A phenylalanine exposed on a helix, flanked by another aromatic ring and by lysines, is the most distinctive residue of this binding site. It belongs to an RNA polymerase sigma-70 factor from Odoribacteraceae, possibly a single domain of it, and its partner here is a 71-residue helical minibinder. All structures are predicted, and every change in binding is a computational model's judgement of those structures, not a measurement.

Target: MGFDMENVLQAIRRREQGVFKQLFESYFKKMTLFAEYFLLDRGEAEDIVQEVFIDLWNNAPTLPEVSNLKSYLFTQVRNRSLNRLKHLHVEDNYKQWLLEAQAYAEIPEVEIDQDMLKKVYDVIEELPDQSKIIFKRCVLDGKKYKEVAEEMNISVNTVNTQMSRAYKFIRSRLGASFLILLSVI

Starting binder: MEEVRRRMSDAMEETIENSEGLTSQEVIDRFWAPLIDIFLDADDDEDDGALTLVNIFYSRMVRWAKRRERQ

Modelled complex:
């Protein structure tokens, strides 16, 4: 059973615990994955999602009118994740990549650095052999994880783990170059 | 992933086609909802790629909307 958006918003404003529980259980996994994309840390990602739901509860009677509760929640997750990353005292390519990606939309596409494309391909070749093969089949060849798992006679969980590891490795090495690669695939 | 990319591209085209009279922020906000819906519909094993595509298409829409303001 899906959520009736208008009934859900009114139930939230009344702080009905059953609706909050259903909402949390329905979206916690995907919201955590979304936060983890930015933070590269599952515990911090879970904390962000918990904070979003705590704030939803605390501010429930004054919740603004939203046309899509799901997109509102993901906006809160995105904003908190980027703000959390912004306050970390780290000099790393991943943090710089995310901050540059925020500004990327203001840079004309004609000025994309071709040396970055070469650098992206070079970093992909630096992946361990299994991760490299899995990443290339899923991202460059466009194959689904289940297809790759069957072709390589490994579990889907192994494909998931290797893909997550590969994305984190590439993002940490490349900054904005990773975003450019995905825009051309 | 090809299907996820196609759906996001289609959603962007539809948002652009229906953008007359909207501010840049209104265009971006209208596009965000279908982006998130497509991510939520994606298979669990496509999550990392779909998340990357969400951020790419979000950035493309922001850039398109800002170019429109300059014209």
């Amino acid at each position: 059973m899906g959520f009736d958006m208008e009934n859900v918003l009114q139930a939230i404003r009344r702080r009905e615990q059953g609706v909050f529980k259903q909402l949390f259980e329905s979206y916690f996994k995907k919201m955590t994955l979304f936060a983890e994309y930015f933070l590269l840390d599952r515990g911090e990602a879970e904390d962000i999602v918990q904070e979003v739901f705590i704030d939803l509860w605390n501010n429930a009677p004054t919740l603004p009118e939203v046309s899509n509760l799901k997109s509102y929640l993901f906006t809160q997750v995105r904003n908190r994740s980027l703000n959390r990353l912004k306050h970390l005292h780290v000099e790393d390519n991943y943090k710089q990549w995310l901050l540059e990606a925020q500004a990327y939309a203001e840079i004309p596409e004609v000025e994309i650095d071709q040396d970055m494309l070469k650098k992206v391909y070079d970093v992909i070749e630096e992946l361990p052999d299994q991760s490299k093969i899995i990443f290339k089949r899923c991202v460059l060849d466009g194959k689904k994880y289940k297809e790759v798992a069957e072709e390589m006679n490994i579990s889907v969980n192994t494909v998931n783990t290797q893909m997550s590891r590969a994305y984190k490795f590439i993002r940490s090495r490349l900054g904005a170059s990773f975003l450019i690669l995905l825009s051309v695939i | 992933m090809e299907e996820v990319r196609r759906r996001m591209s289609d959603a962007m085209e539809e948002t652009i086609e229906n953008s007359e009279g909207l501010t840049s922020q209104e265009v971006i906000d209208r596009f965000w909802a279908p982006l998130i819906d497509i991510f939520l519909d994606a298979d669990d094993d496509e999550d990392d790629g779909a998340l990357t595509l969400v951020n790419i298409f979000y950035s493309r829409m922001v850039r398109w909307a800002k170019r429109r303001e300059r014209q």

That phenylalanine is the target's Phe74, and the binder's second helix surrounds it with Trp32, Ile36, Phe39 and Leu40. A loop rich in acidic residues then passes the target's Lys29 and Lys30, and the third helix runs along the target's Leu33, Phe34 and Tyr37 toward Ser183 and Tyr104. Each round makes one replacement in the template, meaning the best design so far.

The first round, R60Y, is predicted to impair binding. Arg60, on the binder's third helix, rests against the target's Ser183, whereas tyrosine finds no lasting partner. The binder's Trp32 also loses touch with the target's Arg78, so the ring may disturb the fit more widely. Arginine stays.

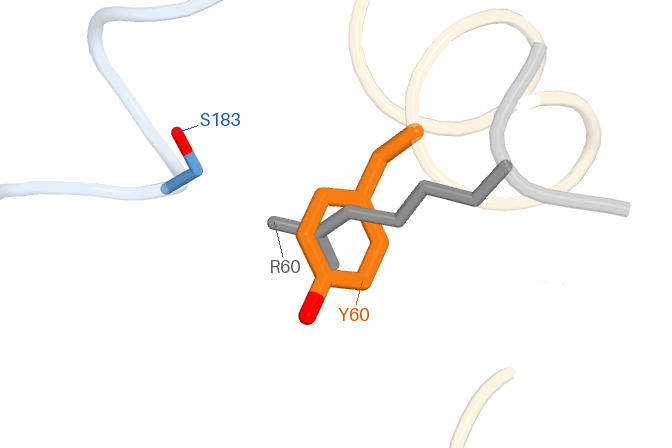
R60Y beside the target's Ser183, with the old side chain gray, the new one orange and target residues blue. Throughout, dashed lines are the polar contacts of just the one model drawn; the text counts only contacts that most of the models share.

P34A comes out ahead in the prediction. Neither residue at this position in the second helix holds a contact with the target, though the binder's distant Lys66 now meets the target's Glu106. Proline lacks a backbone NH and strains a helix, so alanine plausibly steadies the one that covers the target's Phe74. P34A enters the template.

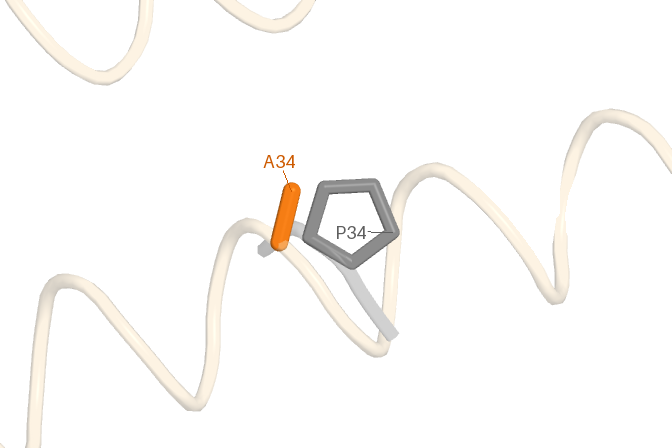
P34A, with no target residue close enough to be drawn.

D43Y is expected to hurt badly. Asp43, in the binder's loop, has no regular partner, and tyrosine only grazes the target's Lys30. Elsewhere, the binder's Arg5, Ala33 and Ile56 lose the target's Ile185, Asn68 and Leu179, respectively. Aspartate may help shape the loop, but the local contacts do not explain so large a penalty, and the template is kept.

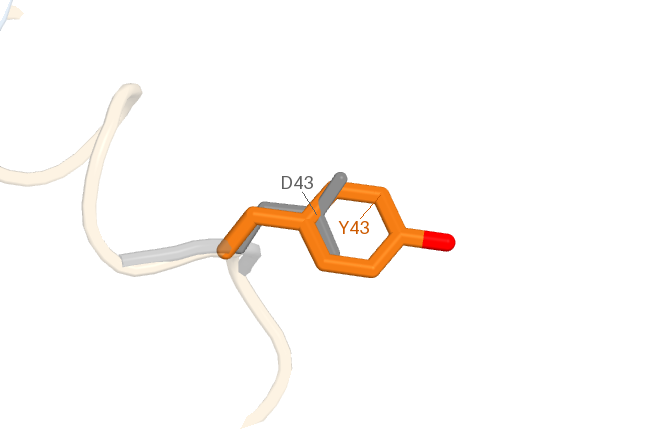
D43Y, with the old binder laid onto the new pose and no target residue near enough to show.

With K66R, predicted binding is about the same. Lys66, late in the third helix, forms a salt bridge with the target's Glu106, while arginine keeps the charge but settles on no partner. The bridge seems to be worth little, as is common for exposed ion pairs. Lysine remains.

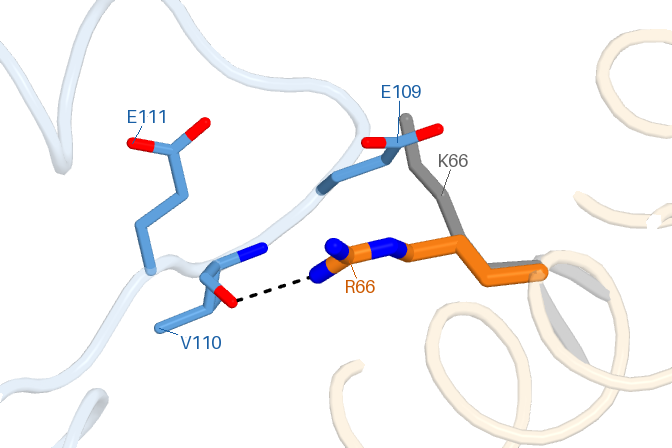
K66R near the target's Glu109, Val110 and Glu111, with the old binder laid onto the new pose.

D47A is predicted to stabilize the complex. Asp47, at the start of the third helix, pairs with the target's Lys30 and leans on its Leu33. Alanine gives up the salt bridge but keeps the leucine contact. The binder's Phe39 now reaches the target's Phe34, and the backbone of the binder's Leu40 hydrogen-bonds to Lys30. A small nonpolar group probably suits the neighboring leucine better than a carboxylate does. D47A is carried forward with P34A.

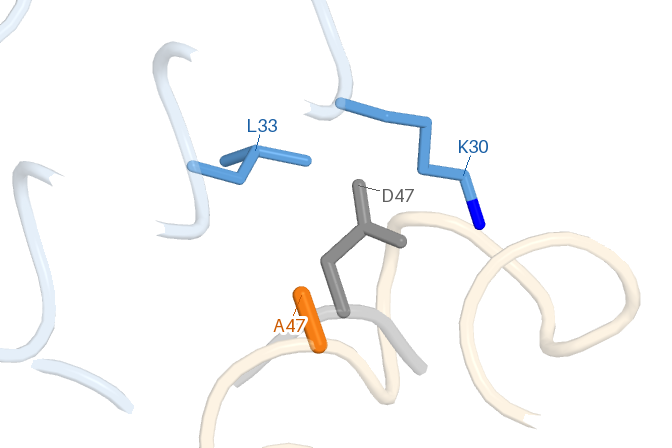
D47A beside the target's Lys30 and Leu33.

F39A falls far behind in the prediction. The binder's Phe39, on the second helix, lies against the target's Phe34, Phe74 and Lys30, and its backbone hydrogen-bonds to that lysine. Alanine retains none of this, and the binder's loop also loses its links from Ala42 to Lys30 and from Asp44 to the target's Lys29. The ring appears both to fill a hydrophobic space and to position the loop, so it stays.

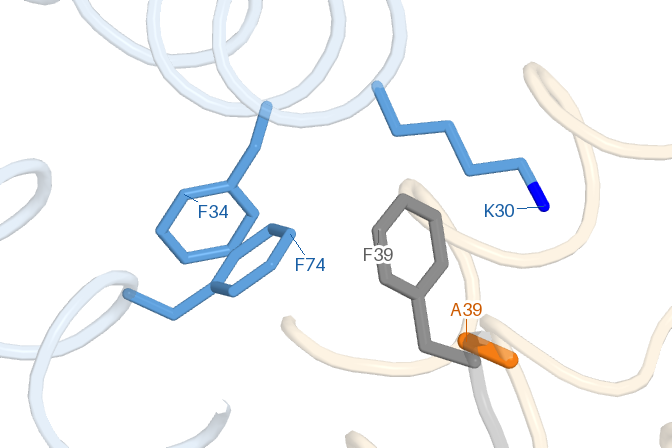
F39A among the target's Lys30, Phe34 and Phe74.

The next replacement, N55F, is expected to hurt. Asn55, midway along the third helix, only brushes the target's Tyr37, Phe38 and Arg78, while phenylalanine presses against its Phe34, Tyr37 and Phe38. That looks like a good match, but the binder's Trp32 loses Arg78 and its Phe39 loses Phe34. The added ring probably crowds established packing, and the template keeps asparagine.

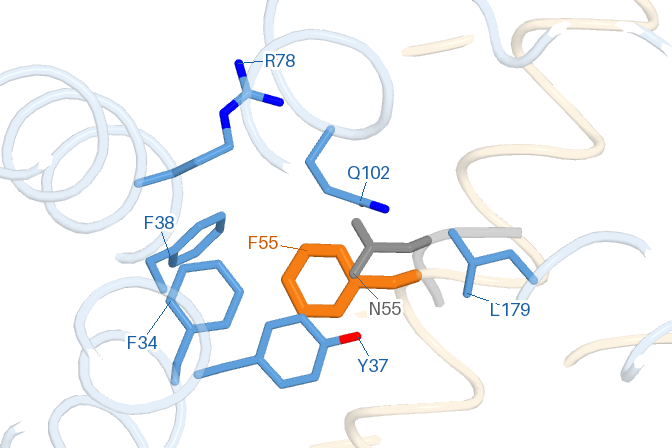
N55F with the target's Phe34, Tyr37, Phe38 and Arg78 around it.

I36A is predicted to destabilize the complex severely. Ile36, on the second helix between the binder's Trp32 and Phe39, sits on the target's Phe74. With alanine, the model cannot place the binder with any confidence, so there are no new contacts to interpret. A methyl group is presumably too small to fill the middle of this hydrophobic cluster. Isoleucine is retained.

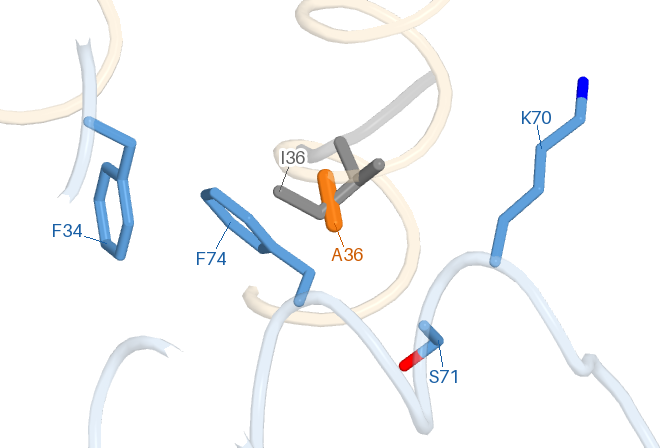
I36A near the target's Phe34, Lys70, Ser71 and Phe74.

A50V is expected to help. Neither alanine nor valine at this point in the third helix engages the target. Nearby, the binder's Thr52 gains the target's Tyr167, while the backbone hydrogen bond from its Leu40 to the target's Lys30 disappears. Valine may improve the binder's internal packing, though the contacts leave the cause open. The template becomes P34A+D47A+A50V.

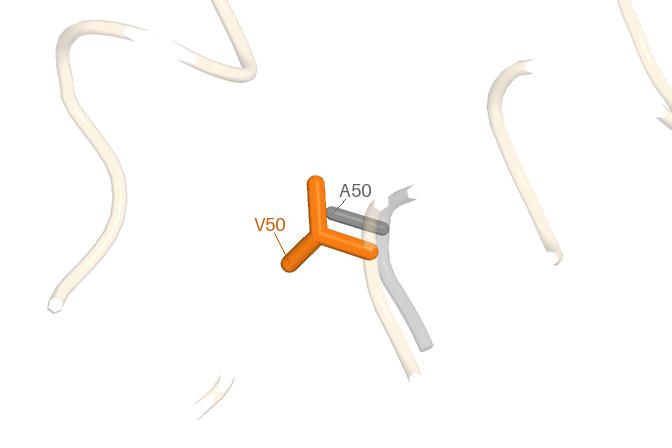
A50V, with no target residue within drawing range.

E46A leaves the prediction essentially unchanged. Glu46, in the binder's loop, touches the target's Tyr145 and hydrogen-bonds to its backbone. Alanine does neither, which suggests that this polar contact barely repays the cost of displacing water. The template stays as it is.

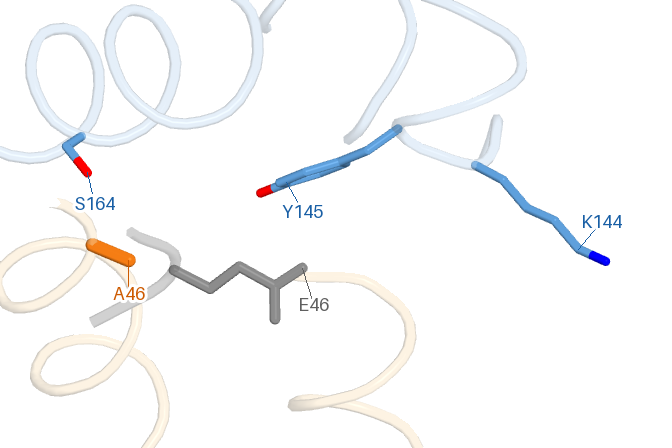
E46A near the target's Lys144, Tyr145 and Ser164.

K66E also comes out level in the prediction. Where the binder's lysine touches the target's Glu106, glutamate puts like charges close together. At the same time, the binder's Arg5 gains backbone partners in the target's Leu182 and Ser183, and several third-helix contacts lapse. Taken with K66R, this suggests that charge matters little at position 66. The replacement is not adopted.

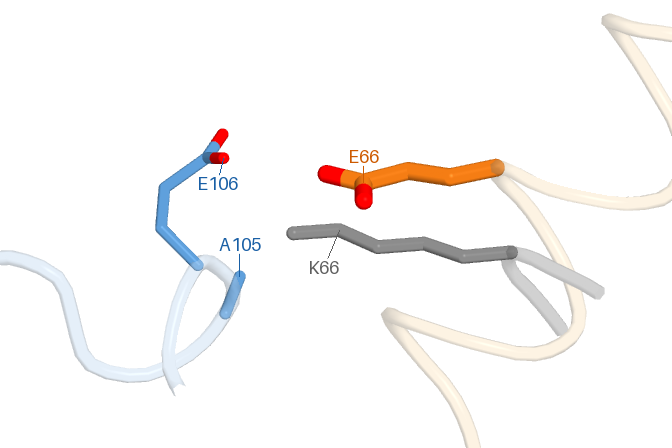
K66E next to the target's Ala105 and Glu106.

For I56M, no clear change in binding is predicted. Ile56, on the third helix, contacts the target's Leu182 and Ser183, and methionine keeps Leu182 while trading the serine for Ile185. This patch seems to accept either a branched or a flexible hydrophobic side chain. Isoleucine remains in the template.

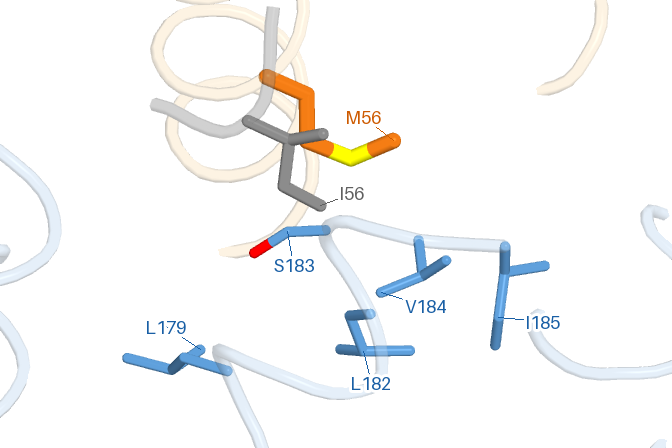
I56M beside the target's Leu179, Leu182, Ser183 and Ile185.

D48E is expected neither to help nor to hurt. Asp48, early in the third helix, lies against the target's Tyr167, and the longer glutamate meets its Tyr37 instead. The charge is conserved and one tyrosine stands in for another, which may explain the even result. Aspartate is kept.

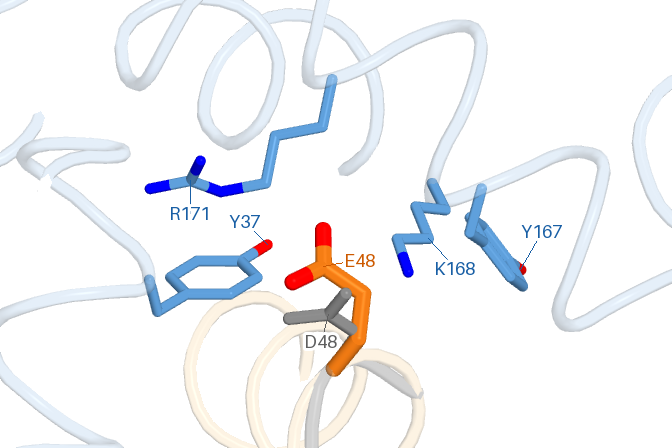
D48E near the target's Tyr37, Tyr167, Lys168 and Arg171, with the old binder laid onto the new pose.

A33V draws level with the template in the prediction. Ala33, on the second helix, skims the target's Asn68 and Ser71, and valine makes firmer contact with Asn68. Extra nonpolar surface probably earns little against a polar residue, so alanine stays.

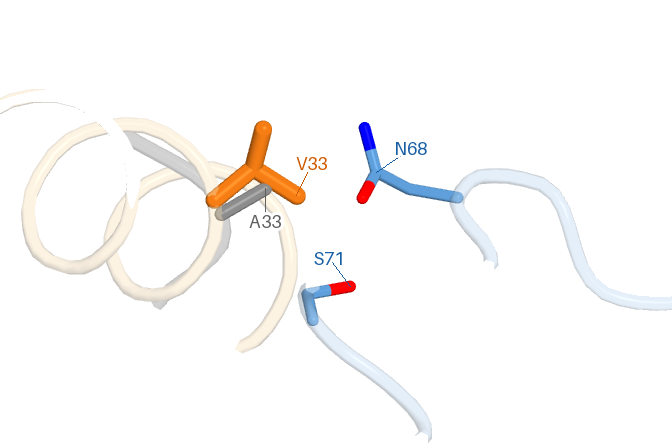
A33V facing the target's Asn68 and Ser71.

R60E makes no appreciable difference to predicted binding. In the current template, the binder's Arg60 touches the target's Ser183 and hydrogen-bonds to its backbone. Glutamate reverses the charge and drops both interactions, so they appear dispensable. With nothing gained, the template is unchanged.

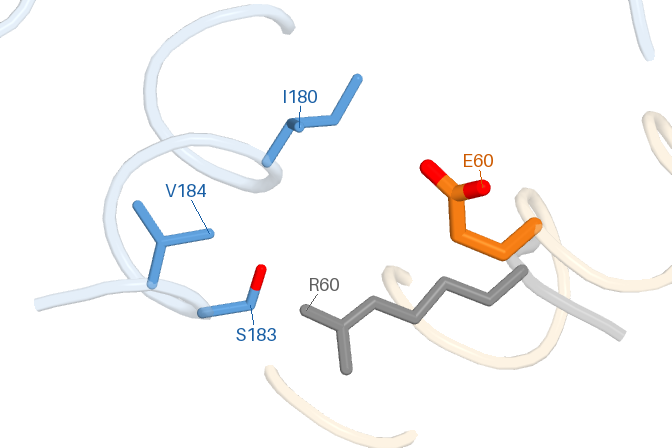
R60E near the target's Ile180, Ser183 and Val184.

R60K is likewise predicted to be neutral, and arginine stays. Lysine preserves the positive charge but also lets go of the target's Ser183. Since tyrosine, glutamate and lysine all lose that contact, its loss alone is unlikely to explain the penalty for R60Y. The position may prefer a flexible, charged side chain to a ring, although tyrosine was tried on an earlier template.

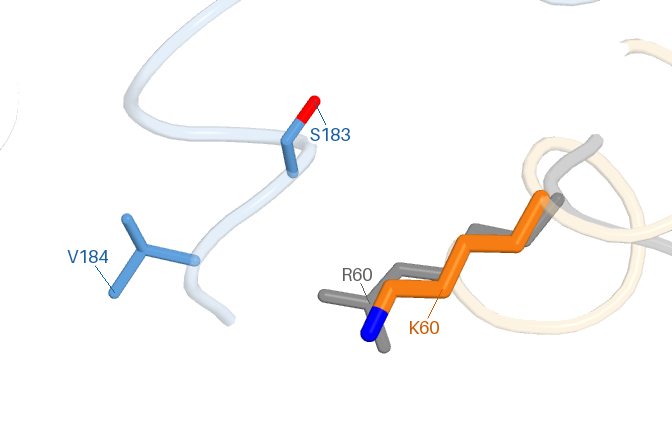
R60K beside the target's Ser183 and Val184.

E46Q has no clear effect in the prediction. Glutamine in the binder's loop still touches the target's Tyr145 but lacks glutamate's hydrogen bond to the backbone there. As with E46A, neither the charge nor that bond seems necessary, and the template keeps glutamate.

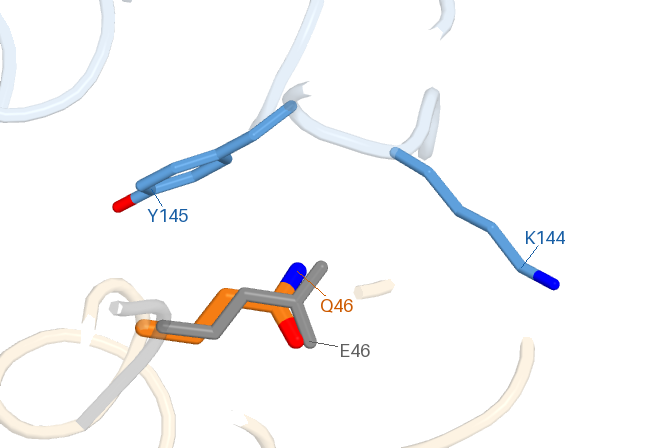
E46Q beside the target's Lys144 and Tyr145.

The best design overall is P34A+D47A+A50V, which comes out far ahead of the starting binder in the prediction and has a confidently modelled interface.

Final binder: MEEVRRRMSDAMEETIENSEGLTSQEVIDRFWAALIDIFLDADDDEADGVLTLVNIFYSRMVRWAKRRERQ

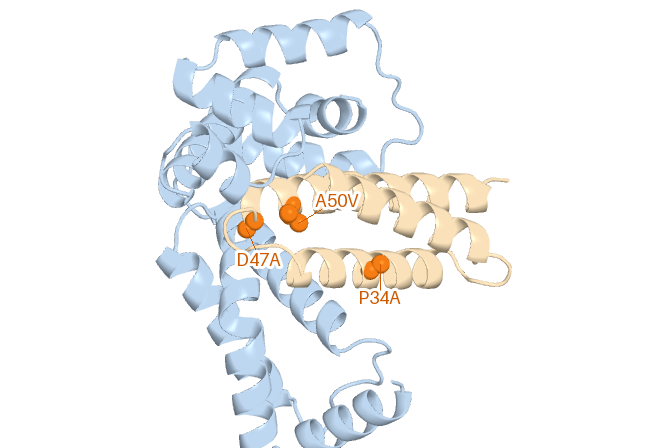
The whole final complex, with the target pale blue, the binder pale orange and the side chains that differ from the start as orange spheres.

Above all, the predictions favor substantial hydrophobic side chains over the target's Phe74 and Phe34. The binder's Ile36 and Phe39 carry this part of the interface, and neither should shrink to alanine. Its Trp32, Leu40 and Leu51 pack in the same region, although their importance is untested. Around that core, the predictions favor a small nonpolar residue at binder position 47, against the target's Leu33, and two residues that seem to act through the binder's own structure: alanine over proline at 34, and valine over alanine at 50.

The predictions disfavor the aromatic rings tried at binder positions 43, 55 and 60, where aspartate, asparagine and a long charged residue, respectively, fare better. Positions 33, 46, 48, 56 and 66 tolerate the replacements tried without benefiting from them. For this target, the modelled advantage lies in keeping the hydrophobic core filled and uncrowded, and much less in collecting polar contacts at its rim.